# Mutating a nanobody against a bacterial S4 domain protein

The target was a bacterial RNA-binding S4 domain-containing protein: MQEINIHTEYIKLDQLLKWANIADSGAFAKLIIQNGDVKVNGEVVLSRGKKIYKGDIIEVNGVGSFKVV

The starting binder was a 124-residue nanobody: EVQLVESGGGLVQPGGSLRLSCAASGFPDIGSVIIGWVRRAPGKGEELVARVFFKYQMTSYADSVKGRFTISADISKNTAYLQMNSLRVEDTAVYYCARIRVSSGGGPPTFDYWGQGTLVTVSS

A model of the two together, with the target as the first chain:
């Protein structure tokens, strides 16, 4: 499972997708999230502002699964 | 086996146009693929000039090419295209299509699969 390193206790989900180079803008990150293509710890999340903490597992449909560390 | 094959390069006069193609094969899900066009010229580093996310049809461009280049993707043909208009001598480079990797810690985009490159020469 690929890891995504963050330098803070948490990061917002849309910011995480930009940080990981999955999305290159906030608008694109929002599109991915609102399509229902993102799961956090096994549950679909539709909120772009969802706080993601170290240890969370992120699944992006069609892209892969990532552990935040 | 994953392959990216570029075509469409050539010699063109300043102000001219070319269309590059990047045929992608061997990806289990083309929708998940983010393709970038990267150019390399002598004495210059790599420059990611355009990218497209196949599933979402979302595109972005380097400032150096905005308004002149258009990237697109055809999911049914597993192919990305780069339409290059208003070409300038400084656009001369080998153009590679490459798959953008998900970054593990931020920073500039990196690439895990590369095509062989296609030469674009802009000269009067």
């Amino acid at each position: 499972m690929q890891e995504i390193n963050i330098h803070t206790e948490y990061i917002k989900l849309d910011q995480l997708l930009k940080w990981a180079n999955i999305a290159d803008s906030g608008a694109f990150a929002k599109l991915i999230i609102q399509n229902g293509d993102v799961k956090v710890n096994g549950e679909v999340v539709l909120s772009r502002g969802k706080k993601i903490y170290k240890g969370d597992i992120i699944e992006v449909n069609g892209v892969g699964s990532f552990k935040v560390v | 086996e994953v392959q990216l094959v570029e075509s469409g390069g050539g010699l063109v006069q300043p102000g001219g146009s070319l269309r590059l193609s990047c045929a992608a094969s061997g990806f289990p899900d083309i929708g998940s693929v983010i393709i970038g066009w990267v150019r390399r010229a002598p004495g210059k580093g790599e420059e990611l000039v355009a990218r497209v996310f196949f599933k979402y049809q979302m595109t972005s461009y380097a400032d150096s090419v905005k308004g002149r280049f258009t990237i697109s993707a055809d999911i049914s043909k597993n192919t990305a295209y780069l339409q290059m208009n208003s070409l300038r001598v400084e656009d001369t480079a080998v153009y590679y299509c490459a798959r953008i990797r998900v970054s593990s810690g931020g920073g500039p985009p990196t690439f895990d699969y590369w095509g062989q490159g296609t030469l674009v020469t802009v000269s009067s």

The site combined a hydrophobic patch (target A20, I22, F28, L31, I32, V63 and F66) with the acidic D24 and D37 and exposed backbone groups. The nanobody's CDR2 loop covered the area around target F28 and reached both acids, CDR1 met target I22 and G62, and CDR3 lay along target A20 and N21.

All structures and binding outcomes here came from computer predictions, and none was measured. Numbering runs sequentially along each chain, without an antibody scheme. Each variant carried nanobody mutations made on the reference, meaning the best design so far.

1. For D29->L + R101->K + G107->R, predicted binding strength shrank. D29 and R101 had only grazed the target, while the G107 backbone had hydrogen-bonded to target N21. Arginine may have disfavored a loop shape that glycine allowed, but the variant could not be placed reliably, so the cause stayed open.

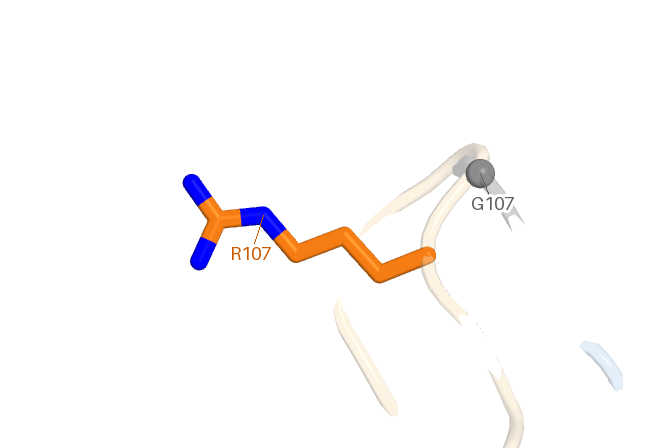
G107->R, with no target residue near enough to draw; close-ups show old side chains in gray, new ones in orange and target residues in blue. Only one of the repeated predictions is pictured each time, with dashes for its possible hydrogen bonds; the text goes by what most predictions agree on, which may be fewer bonds.

2. The computed outcome for S32->M + K55->E + Y56->V was a loss against the reference. S32 had hydrogen-bonded to the target G62 backbone, K55 had formed a salt bridge with target D37, and Y56 had bonded to D37 while resting against target F28, L31 and I32. No dependable structure emerged, though glutamate plausibly repelled the acid and valine covered less of the patch.

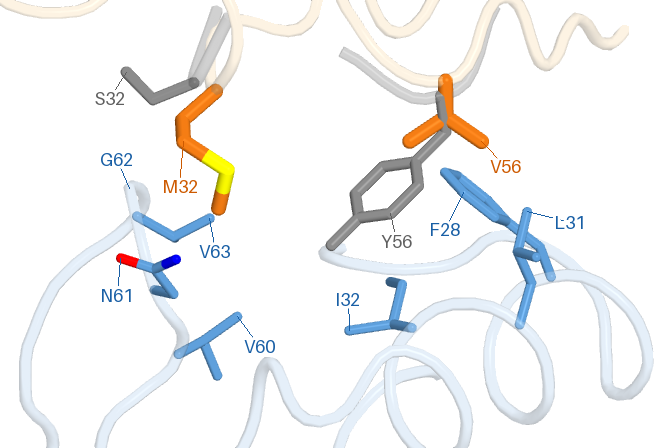
Y56->V and S32->M, laid onto the earlier pose near target F28, L31, I32 and G62.

3. The modelled interaction of Y56->L + G106->F + G107->Y lost strength. Leucine could not supply the tyrosine's hydrogen bond to target D37, and bulky rings replaced flexible glycines beside target W19 and N21. Either could have hurt, but the new geometry was uncertain.

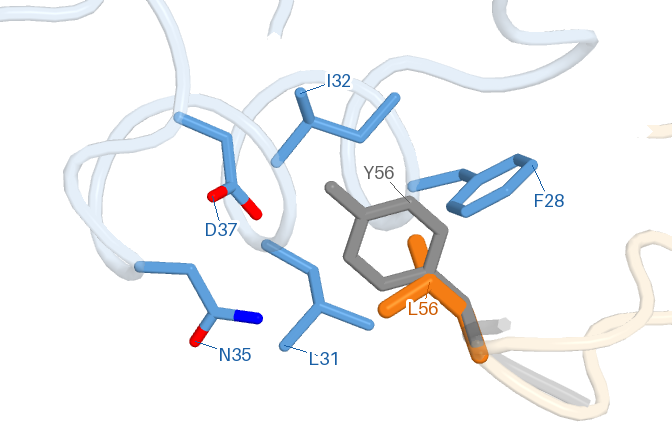
Y56->L, laid onto the earlier pose beside target F28, L31, I32 and D37.

4. The prediction for Y56->L + V102->I + G105->V was impaired binding. Besides removing the tyrosine, this variant enlarged V102, which had nestled against target A20, I22 and F66, and put a branched residue near target N5 and W19. Crowding was possible, although there was no trustworthy complex to inspect.

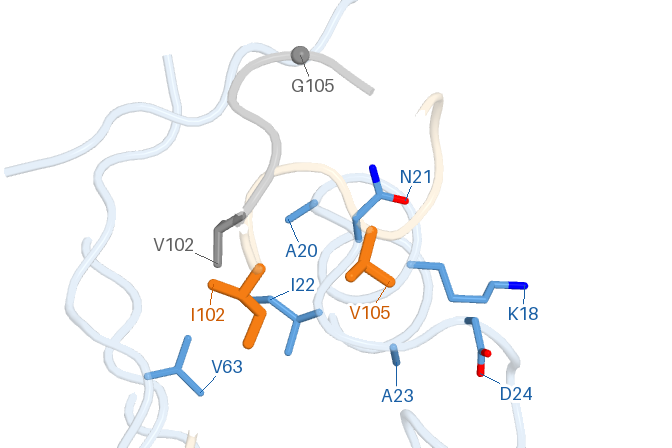
V102->I and G105->V, overlaid on the earlier pose near target A20, N21, I22 and V63.

5. With R51->G + S103->T + G106->R, expected binding strength fell. R51 had made a salt bridge with target D24 and a hydrogen bond to the target I22 backbone, and S103 had sat against target A20 and N21. Losing the arginine was one possible cause, but the variant's contacts could not be established.

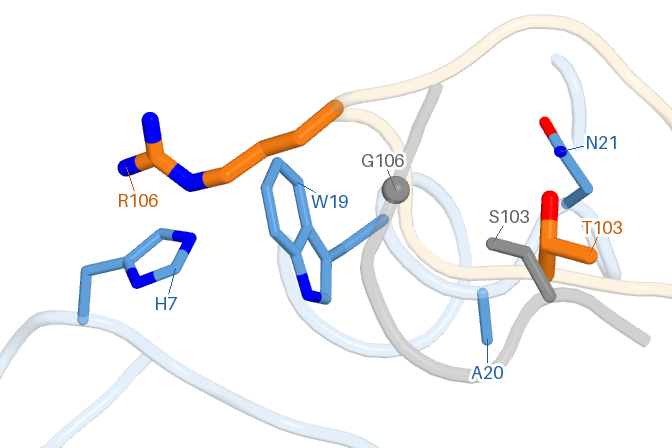
S103->T and G106->R, overlaid on the earlier pose near target W19, A20 and N21.

6. P109->L came out as a predicted loss. The proline had only brushed target N21, and the leucine variant had no convincing binding arrangement, so the contacts did not explain the result.

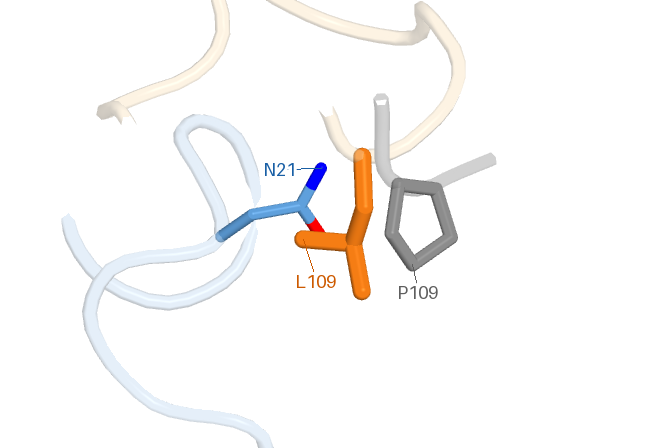
P109->L beside target N21.

7. The modelled interaction of S32->G + K55->R + S103->G gained strength, and this variant became the reference. Position 32 lost its hydrogen bond to target G62, and position 55 its salt bridge with target D37. G103 kept the backbone bond to target A20 with less packing, while G106 gained a backbone bond to target W19 and G107 lost its bond to target N21. A more flexible CDR3 may have settled more comfortably.

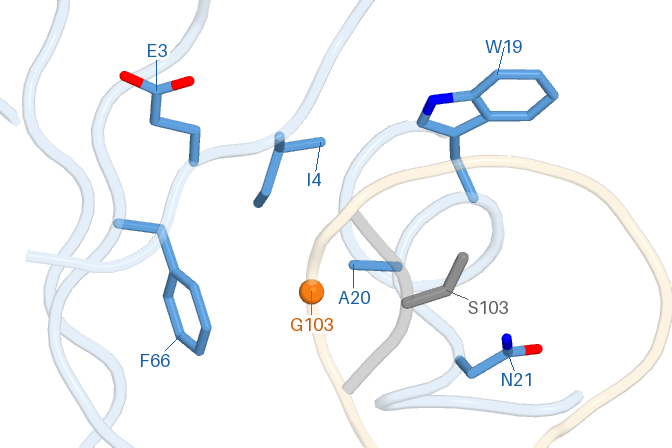
S103->G among target W19, A20, N21 and F66.

8. The prediction for G32->S was weaker binding, so glycine stayed. The restored serine lay lightly against target G62 without recovering its hydrogen bond, whereas glycine had skimmed both G62 and V63. A hydroxyl without a partner may have been a liability here.

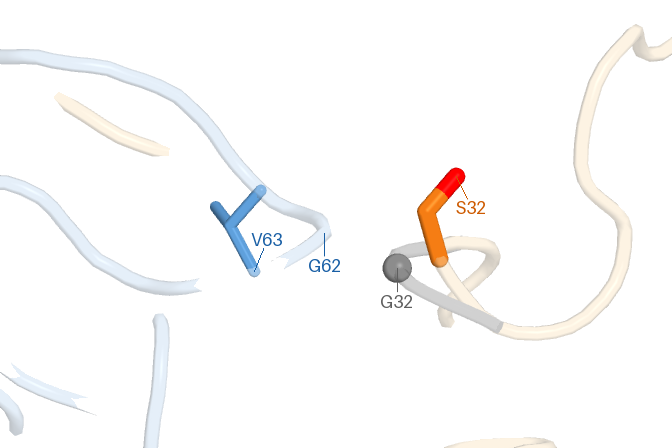
G32->S near target G62 and V63.

9. For P109->L on the current reference, computed binding strength grew, and the mutation was kept. Leucine now pressed against target N21, which proline had scarcely reached. The same mutation had hurt in variant 6, so its value apparently depended on the changes introduced in variant 7.

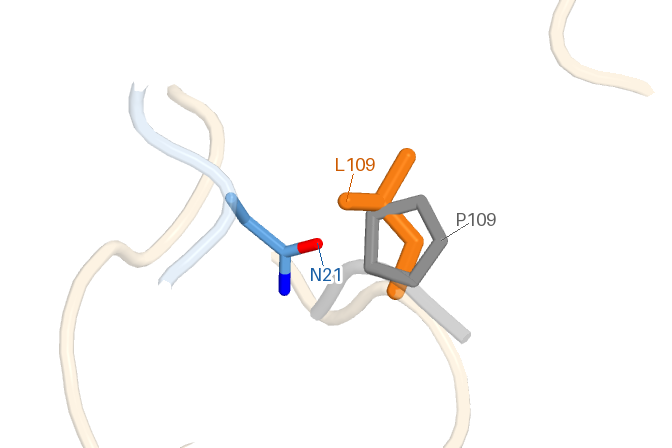
P109->L next to target N21.

10. The predicted outcome for R55->K was a wash, and the reference kept arginine. Lysine traded the arginine's hydrogen bond to the target N61 backbone for a salt bridge with target D37, while G106 lost its bond to target W19. These changes seemed roughly to cancel.

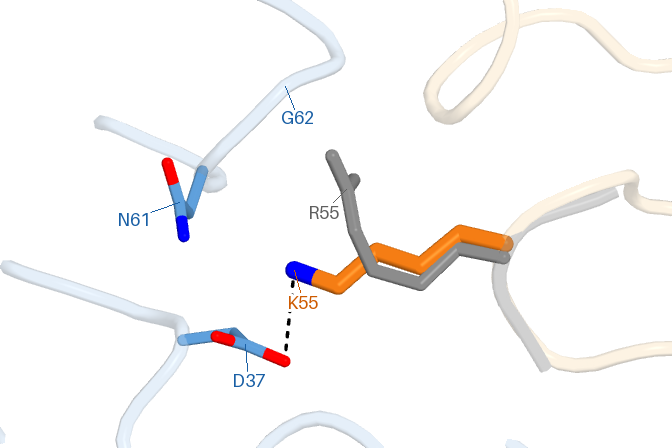
R55->K with target D37, N61 and G62.

11. The modelled interaction of Y56->F + M58->F + I100->F lost a great deal of strength. Phenylalanine kept the ring at 56 but lacked the hydroxyl that had bonded to target D37. Rigid rings also replaced the pliable M58, against target F28 and L31, and I100, near target N21. With no credible placement, these effects could not be separated.

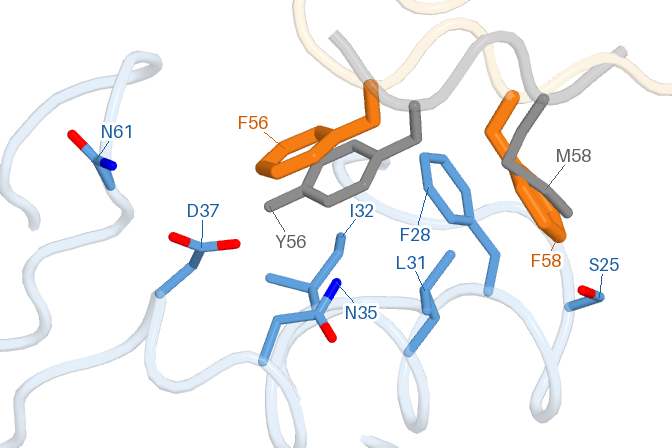
Y56->F and M58->F near target F28, L31, I32 and D37.

12. The prediction for F53->Y + Y56->T + G103->I was severely impaired binding. F53 had contacted target F28 and V63, a greasy setting for an added hydroxyl. Threonine was probably too short to replace Y56, and isoleucine may have strained the backbone bond to target A20. The structure was too uncertain to test these ideas.

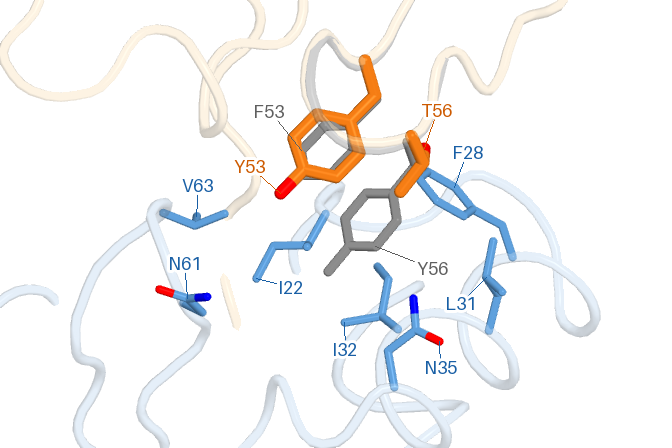
Y56->T and F53->Y, laid onto the earlier pose near target F28, L31, I32 and V63.

13. For G32->S + R55->K + G103->T, expected binding strength dropped sharply, and no reliable complex emerged. Individually, serine at 32 had hurt and lysine at 55 had been neutral. That cast some suspicion on the branched threonine, placed where the backbone had bonded to target A20, though it was never tested alone.

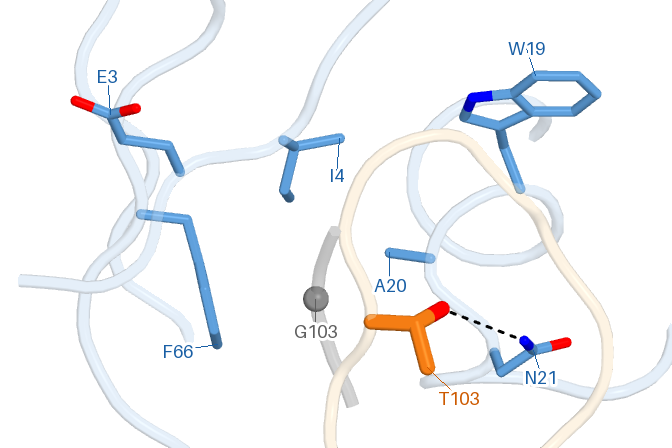
G103->T among target W19, A20, N21 and F66.

14. The computed outcome for G106->V was a loss. Valine leaned against target W19 but gave up the backbone hydrogen bond that glycine had made to it. The added hydrophobic contact apparently did not compensate for the lost bond or flexibility.

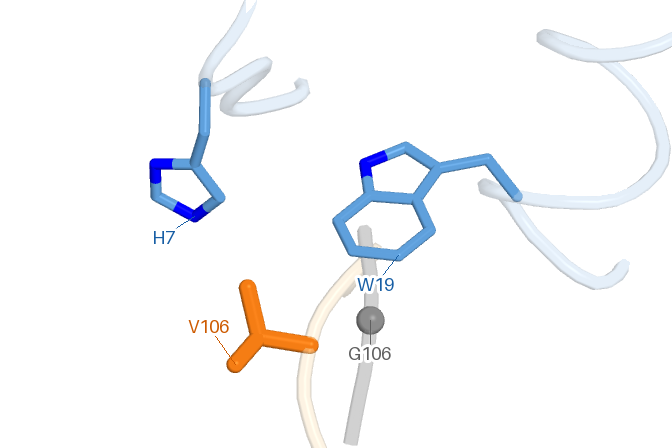
G106->V beside target H7 and W19.

15. The modelled interaction of G32->Y + R55->K + I100->A gained greatly in strength, making this the reference. Where glycine had made little contact, Y32 hydrogen-bonded to target D37 and lay against D37, N61 and G62. K55 regained its salt bridge with target D37, and A100 only grazed target G62. The nanobody also shifted: I34 moved from target I22 to V63, Y56 added a hydrogen bond to target N35, and R51 exchanged its salt bridge with target D24 for a bond to the N21 backbone. Y32 was a likely contributor, but the smaller residue at 100 might also have enabled the shift.

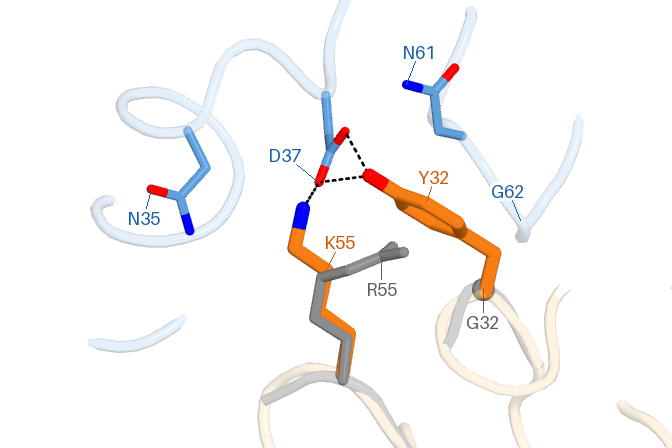
G32->Y and R55->K near target N35, D37, N61 and G62, with the old binder laid onto the new pose.

16. The prediction for F53->I + Y56->S + T59->R was much poorer binding. F53 had rested on target V63, Y56 had spanned target F28, L31, I32, N35 and D37, and T59 had hardly met target D24. Removing both rings probably stripped away packing, although the variant's position was unresolved.

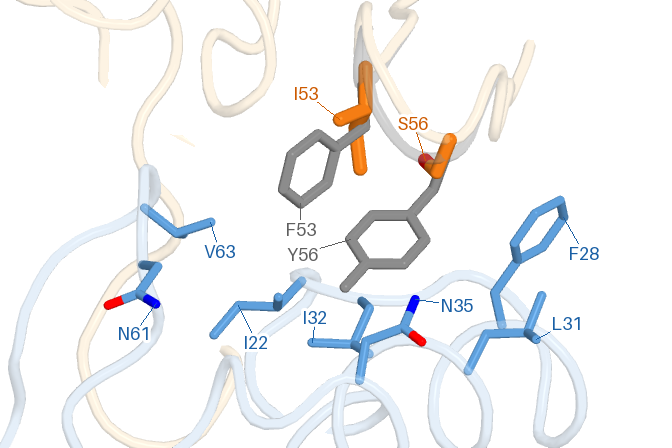
Y56->S and F53->I, overlaid on the earlier pose near target F28, L31, N35 and V63.

17. For S104->V, predicted binding strength fell steeply. Serine had hydrogen-bonded to target Q2 and the E3 backbone, whereas valine, lacking a hydroxyl, only skimmed them. V102 also lost its backbone bond to target V63 and its contact with G64, although R51 gained a bond to the target I22 backbone. The serine seemed to help hold CDR3 in place.

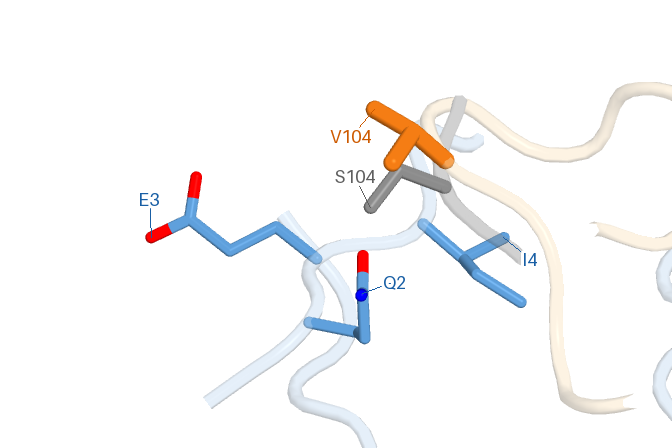
S104->V beside target Q2, E3 and I4.

The best design was variant 15, which differed from the start by S32->Y + I100->A + S103->G + P109->L. It had a confidently modelled interface and was predicted to bind far better than the starting nanobody.

Its sequence was: EVQLVESGGGLVQPGGSLRLSCAASGFPDIGYVIIGWVRRAPGKGEELVARVFFKYQMTSYADSVKGRFTISADISKNTAYLQMNSLRVEDTAVYYCARARVGSGGGPLTFDYWGQGTLVTVSS

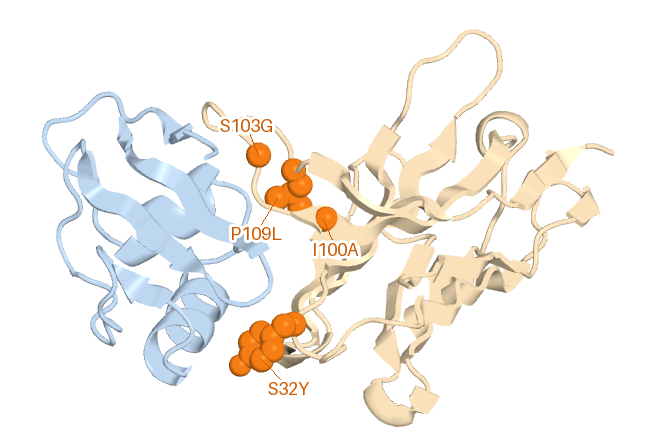
The final complex, with the target in pale blue, the nanobody in pale orange and side chains differing from the start as orange spheres.

Overall, the predictions favored a binder that covered the hydrophobic patch and supplied polar partners at its edge. Tyrosines at binder positions 32 and 56 combined packing with hydrogen bonds to target D37, and K55 added a positive charge, though arginine had done about as well earlier. Hydrophobic I34, F53 and V102 gathered around target V63, while M58 covered target F28.

In CDR3, the predictions favored small residues at 103 to 107, where much of the contact involved backbone atoms. Single mutations supported a hydrogen-bonding serine at 104, glycine at 106 and, in a suitable background, leucine at 109 against target N21. They argued against bulky or branched residues in the 103 to 107 stretch, and against replacing binder Y56: every variant that did so was predicted to bind worse, although each also carried other mutations.